# Substitutions in an antibody against RimI

The target is the bacterial ribosomal protein S18 acetylase RimI: MTEIKCSEDYSTIKDLFVEYSRIKGAEGCFVSFDKELEDLKGFYSGGAILVGYEDEIPFGCIAIKMVDDNICEAKRLYIKPEFRGNGYARIMLNSMIAQARELGYKEVCFTTRPDVMEVAYKLYRRMGFEETGYENGIASMRINL

The starting antibody Fv is: VH: EVQLVQSGAEVKKPGASVKVSCKASGYTFLFDDMYWVRQAPGQGLEWIGEIIIVNGVANFNEKFKSRATLTVDTSTSTAYLELSSLRSEDTAVYYCAREWGGGYWGQGTLVTVSS VL: DIQMTQSPSSLSASVGDRVTITCKASQNIYRGFAWFQQKPGKAPKGLIYSTSNLPSGVPSRFSGSGSGTDFTLTISSLQPEDFATYYCQQDDGDDSTFGQGTKVEIK

Co-folded model of the target and the binder:
Amino acid sequence: MTEIKCSEDYSTIKDLFVEYSRIKGAEGCFVSFDKELEDLKGFYSGGAILVGYEDEIPFGCIAIKMVDDNICEAKRLYIKPEFRGNGYARIMLNSMIAQARELGYKEVCFTTRPDVMEVAYKLYRRMGFEETGYENGIASMRINL
Amino acid sequence: EVQLVQSGAEVKKPGASVKVSCKASGYTFLFDDMYWVRQAPGQGLEWIGEIIIVNGVANFNEKFKSRATLTVDTSTSTAYLELSSLRSEDTAVYYCAREWGGGYWGQGTLVTVSS
Amino acid sequence: DIQMTQSPSSLSASVGDRVTITCKASQNIYRGFAWFQQKPGKAPKGLIYSTSNLPSGVPSRFSGSGSGTDFTLTISSLQPEDFATYYCQQDDGDDSTFGQGTKVEIK
């Protein structure tokens, strides 16, 4: 049974974030990661951390960080390798959009590297995210809620 | 138990429109996307398009883009395909399918276009 | 638009045979590759996703492999209930497309 939860299980969250940080090519996505891990609750204040479970086994996560009253940033989309390619990324992204709307945000933004993450970039475009900028190999993306 | 239940068969004349419904149950409707696929008699599967349920964004096969509309009603967990300007070659079984998990499909809706 | 070409278009085989169906894409497919089974008068059923992953409830005699433009569905020991038409699908591009189908007939 697939469940997506707003989680305060910081042990599980930290494990997932650390797994993500070890992926080759993702190193540039983790600026200030030590500060983030020191206070996950404070860092994501005003947002949420979503964890996905398949039969009570965590398969992945995504986080929502407040930018201001109207804009949040999606961060830390990660699917464990054994769960990839079965639509879990779409489920997590759809859940994140629903949660951001529930929290009252008007816009979700994030950054990605299209040259490294080509498949994920195509998924974002197909889901209706629009590129708003591109600088130093990093695409800025947004969607209206 | 996941189920996709489609509306009944339709008979239409050329130039008319048809609207096929697909009612979902047994999962969180908002979290999964919906495909629409058709199959003409004796032919293969043809992707019409998809709708991202959470935000209503639709993507279409270019062949159908000008004539197809995909919508959802989240209060009833129902997706809709509308196809306009029907021609005889639009005679087919129309399926809804959810994307996750390798395919839960509706039972199909036969649309017959004849003069 | 990514074109998907299956081979063969049809085949006949005996129960217990190893059956192989191939699918060739006009462009590289990275993740969004799947196989479907359809029996006469029924809706298609998902068989393989992400090239090689079996959904719950799909028999282990089915397997998928491949990368780039070349993909294969294998049935290791054909059973009477495997009489069906098989379709490949790509979902990597802006559009999704299906192969033309492979009809498997049991002798």

The site centers on the target helix carrying R90, I91 and N94, along with the G85–G87 loop and a second helix bearing R126 and M127. Antibody residues are marked heavy or light and numbered sequentially along each chain, and all others belong to the target.

Every structure and outcome here is computed rather than measured. Each design is compared with the reference, the top-ranked sequence so far.

## Heavy G101→R

What happens when a CDR-H3 glycine becomes arginine? The design ranks better and becomes the reference. Glycine only grazes N86, whereas arginine forms a salt bridge with E54 and a hydrogen bond to Y88. That reach probably outweighs the loss of heavy W100's bond to the N86 backbone.

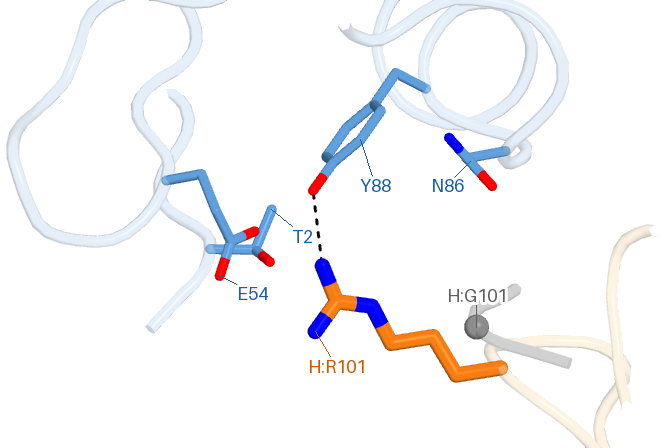
Heavy G101→R near E54, N86 and Y88, with the old side chain gray, the new one orange and target residues blue. Only one of the repeated predictions is pictured each time, with dashes for its possible hydrogen bonds; the text follows the consensus of the predictions, so the two can differ.

## Heavy N59→Y

Can tyrosine replace this CDR-H2 asparagine? It ranks far worse. Asparagine hydrogen-bonds to the R126 backbone, and the ring may be too large for that spot. The complex cannot be modelled reliably, so the cause stays uncertain.

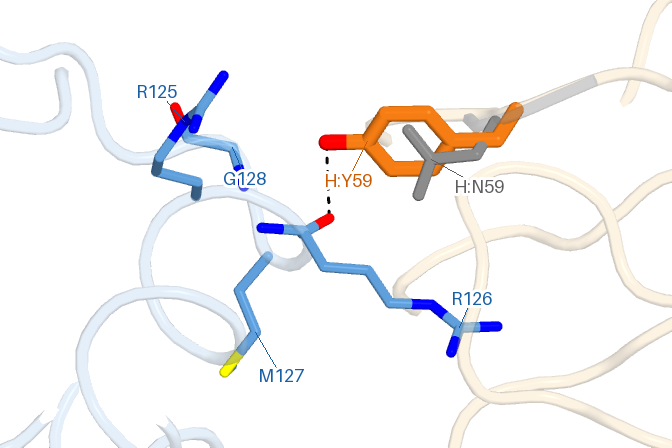
Heavy N59→Y beside R125, R126, M127 and G128.

## Heavy F31→Y

Does a hydroxyl matter on this CDR-H1 ring? The design ranks better, giving a new reference. Phenylalanine rests against I4 and S95. Tyrosine lies against E3, I4 and I91, keeps the main-chain bond to N94 and adds a hydrogen bond to the I4 backbone. That polar anchor is the likely benefit, though heavy D32 also gains a salt bridge with R90.

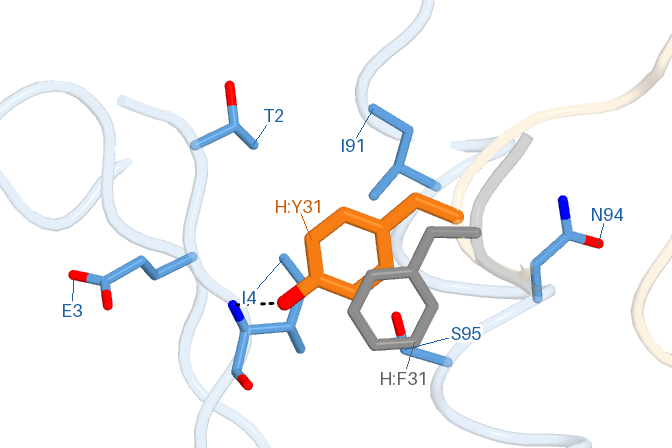
Heavy F31→Y among E3, I4, I91, N94 and S95.

## Heavy V57→I

What does an extra carbon do in CDR-H2? The ranking holds about level, and the reference stays. Valine skims R126 through G128, while isoleucine reaches I143. Heavy N55 loses its bond to the M127 backbone, perhaps cancelling the hydrophobic gain.

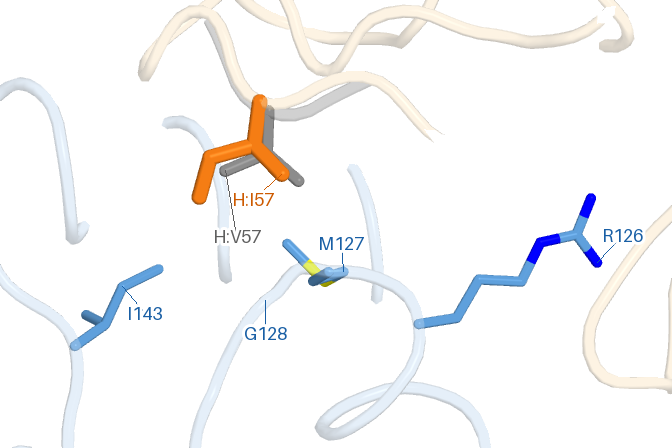
Heavy V57→I near R126, M127, G128 and I143.

## Light Y30→N

Does CDR-L1 need this ring? Asparagine ranks about the same and is not kept. Tyrosine leans on V119 and asparagine hardly meets it, suggesting that this contact contributes little.

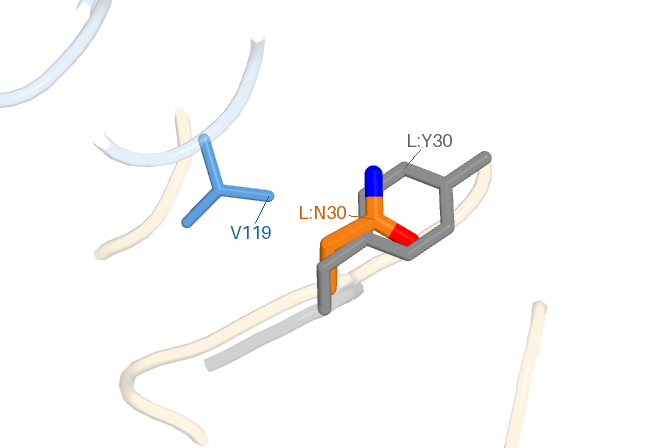
Light Y30→N beside V119.

## Light G93→L

How does leucine fare in CDR-L3? It ranks worse. Glycine's backbone hydrogen bond to R126 gives way to contact with K122, and the bonds from heavy D33 to N94 and light S50 to N86 disappear. Glycine's flexibility may let the loop present its backbone to the arginine.

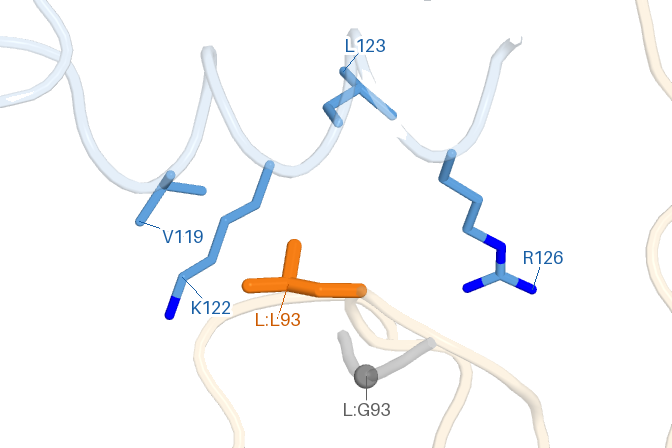
Light G93→L near V119, K122, L123 and R126.

## Heavy D32→Y/D33→N/N55→T/V57→I

What if CDR-H1 and CDR-H2 change together? This design ranks better, and all four substitutions enter the reference.

Both heavy aspartates give up salt bridges with R90. Heavy Y32 instead covers I91, and heavy N33 preserves the hydrogen bond to N94. R90 still finds partners, pairing with heavy E99 and bonding to the light D91 backbone. Heavy T55 trades a bond to the M127 backbone for contact with I97, while heavy I57 settles against G128 and I143.

Broader hydrophobic contact plausibly helps, but no single substitution can take the credit. Heavy V57→I alone made little difference.

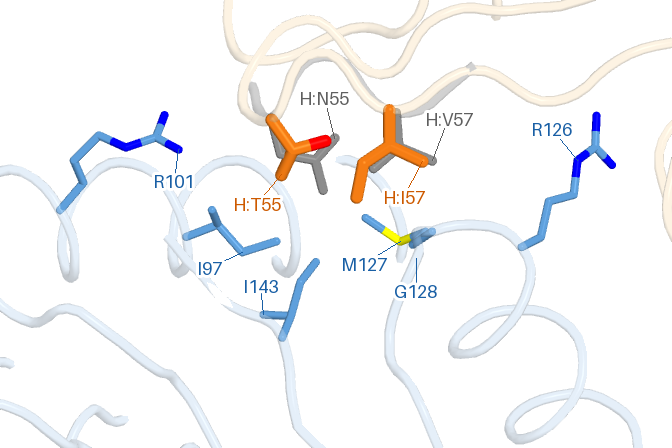
Heavy N55→T/V57→I near I97, R101, M127, G128 and I143.

## Heavy E99→D

Can a shorter acid serve in CDR-H3? It ranks about the same, so glutamate stays. Both form the salt bridge with R90, suggesting some freedom in length, although light D91 loses its backbone bond to that arginine.

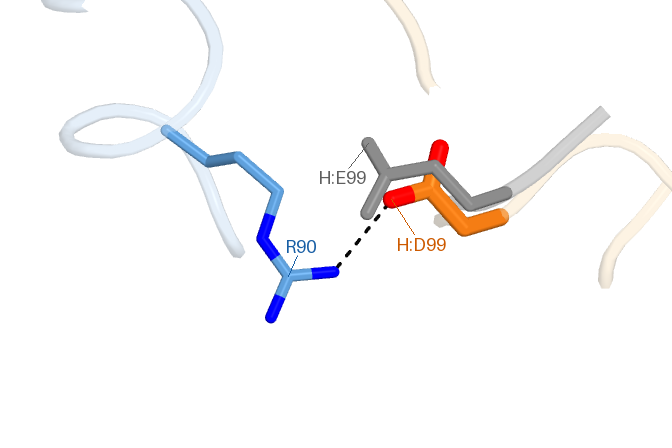
Heavy E99→D facing R90.

## Heavy Y35→F and light Y30→R/Y49→R/D91→Q

How does a set spanning both chains do? It ranks worse. Light R30 swaps contact with V119 for a salt bridge with E118, and light R49, in the framework, presses closer to N86. However, heavy F35 lacks the hydroxyl that bonded to R90, and light Q91 loses the aspartate's salt bridges and backbone bonds with R90 and R126. Those losses are the likeliest cause, though none is tested alone.

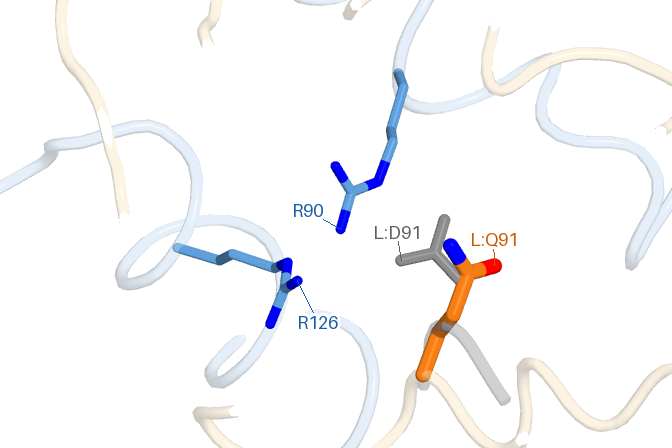
Light D91→Q near R90 and R126.

## Light I29→V

Does trimming this CDR-L1 side chain register? The ranking barely moves, and isoleucine is retained. Neither residue makes lasting contact with the target, which fits the result.

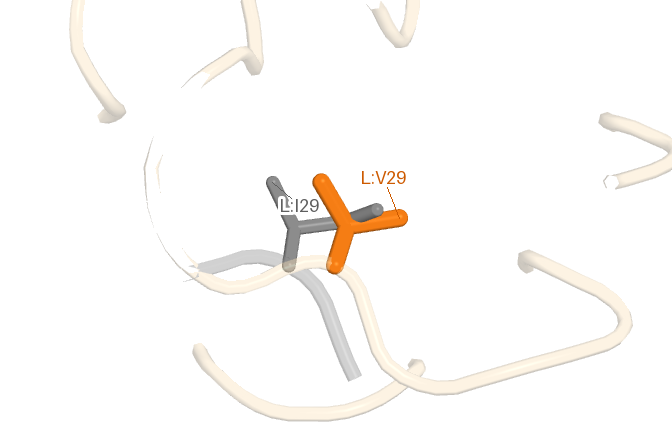
Light I29→V, with no target residue close enough to draw.

## Heavy I53→T

What about a polar residue here in CDR-H2? The design ranks level with the reference and is set aside. Isoleucine has no stable target contact, and threonine merely brushes N94. A new bond from the heavy L30 backbone to N94 brings no evident advantage.

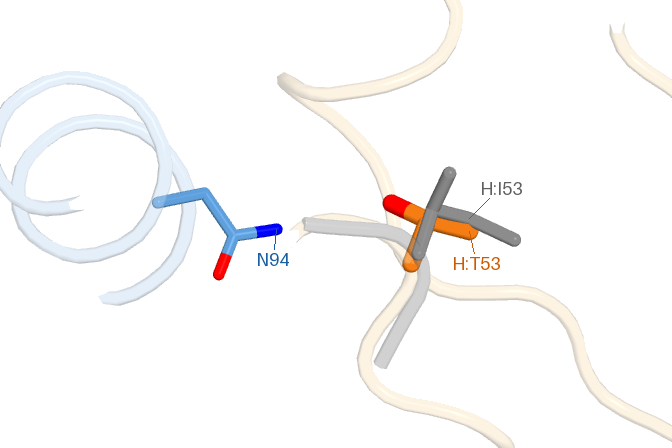
Heavy I53→T beside N94.

## Heavy V54→M

Can methionine stand in for this CDR-H2 valine? It ranks far worse. Both sit against N94, I97 and A98 and bond to R101 through their backbone, so the contacts do not explain the drop. A compact, branched side chain may suit this helix face better than a long, flexible one.

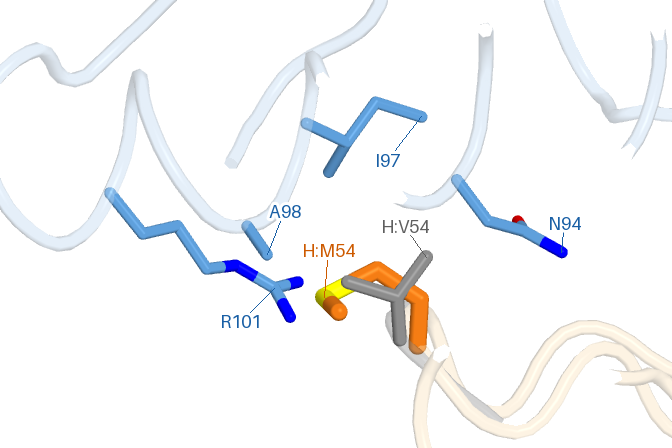
Heavy V54→M against N94, I97, A98 and R101.

## Light D94→S

Does this CDR-L3 charge count? Serine ranks much the same and is not adopted. Either residue only skirts R126, so the acid appears to add little here.

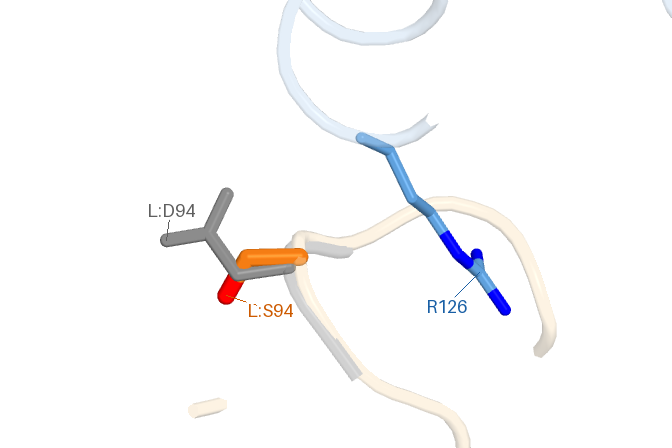
Light D94→S near R126.

## Heavy V54→S and light S50→A/D91→K/G93→L

How does this combination compare? It ranks far worse. No dependable binding arrangement emerges, leaving only inferences from the reference. Heavy S54 offers less hydrophobic surface to I97 and A98, light A50 lacks a hydroxyl for the G85–N86 loop, and light K91 puts positive charge where an acid met R90 and R126. Light G93→L already ranked worse alone, but the blame cannot be apportioned.

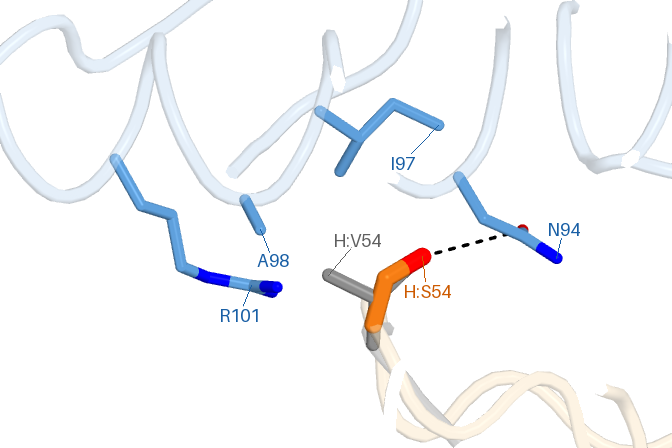
Heavy V54→S near N94, I97, A98 and R101.

## The final design

The best design overall carries heavy F31→Y/D32→Y/D33→N/N55→T/V57→I/G101→R, with the light chain unchanged: VH: EVQLVQSGAEVKKPGASVKVSCKASGYTFLYYNMYWVRQAPGQGLEWIGEIIIVTGIANFNEKFKSRATLTVDTSTSTAYLELSSLRSEDTAVYYCAREWRGGYWGQGTLVTVSS VL: DIQMTQSPSSLSASVGDRVTITCKASQNIYRGFAWFQQKPGKAPKGLIYSTSNLPSGVPSRFSGSGSGTDFTLTISSLQPEDFATYYCQQDDGDDSTFGQGTKVEIK

It ranks far better than the start, and its interface is predicted with confidence. Heavy R101 retains its bond to Y88, though the E54 salt bridge is absent from this model.

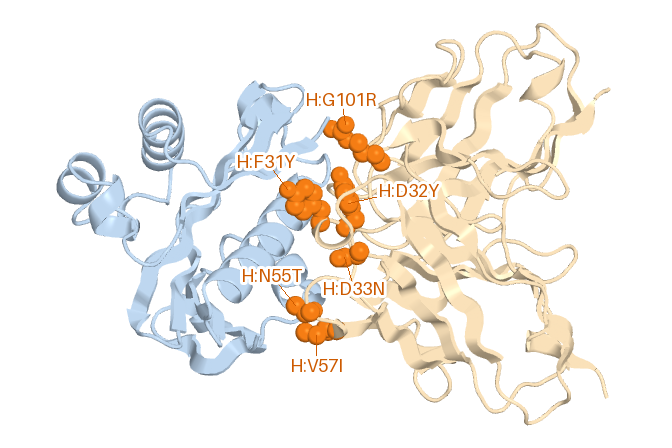
The final complex, with the target pale blue, the antibody pale orange and the changed side chains as orange spheres.

## What RimI wants from a binder

The predictions favor acidic and hydrogen-bonding partners for R90 and R126. Light D91 engages both, heavy E99 (or aspartate) and heavy Y35 meet R90, and heavy E50 meets R126. Heavy N59 and light G93 add hydrogen bonds at R126.

Around I91, the models favor aromatic rings at heavy Y31, Y32 and W100, with heavy Y31 also bonding to the I4 backbone. Heavy N33 supplies a polar partner for N94, and heavy R101 a long one for Y88. Compact heavy V54 suits I97 and A98, with heavy T55 and I57 extending the hydrophobic contact toward I143.

The predictions argue against bulkier residues at heavy 54, heavy 59 and light 93. They also discourage removing the acid at light 91, though that evidence comes only from combined substitutions. Heavy 53 and light 29, 30 and 94 tolerate the replacements tried but gain nothing from them.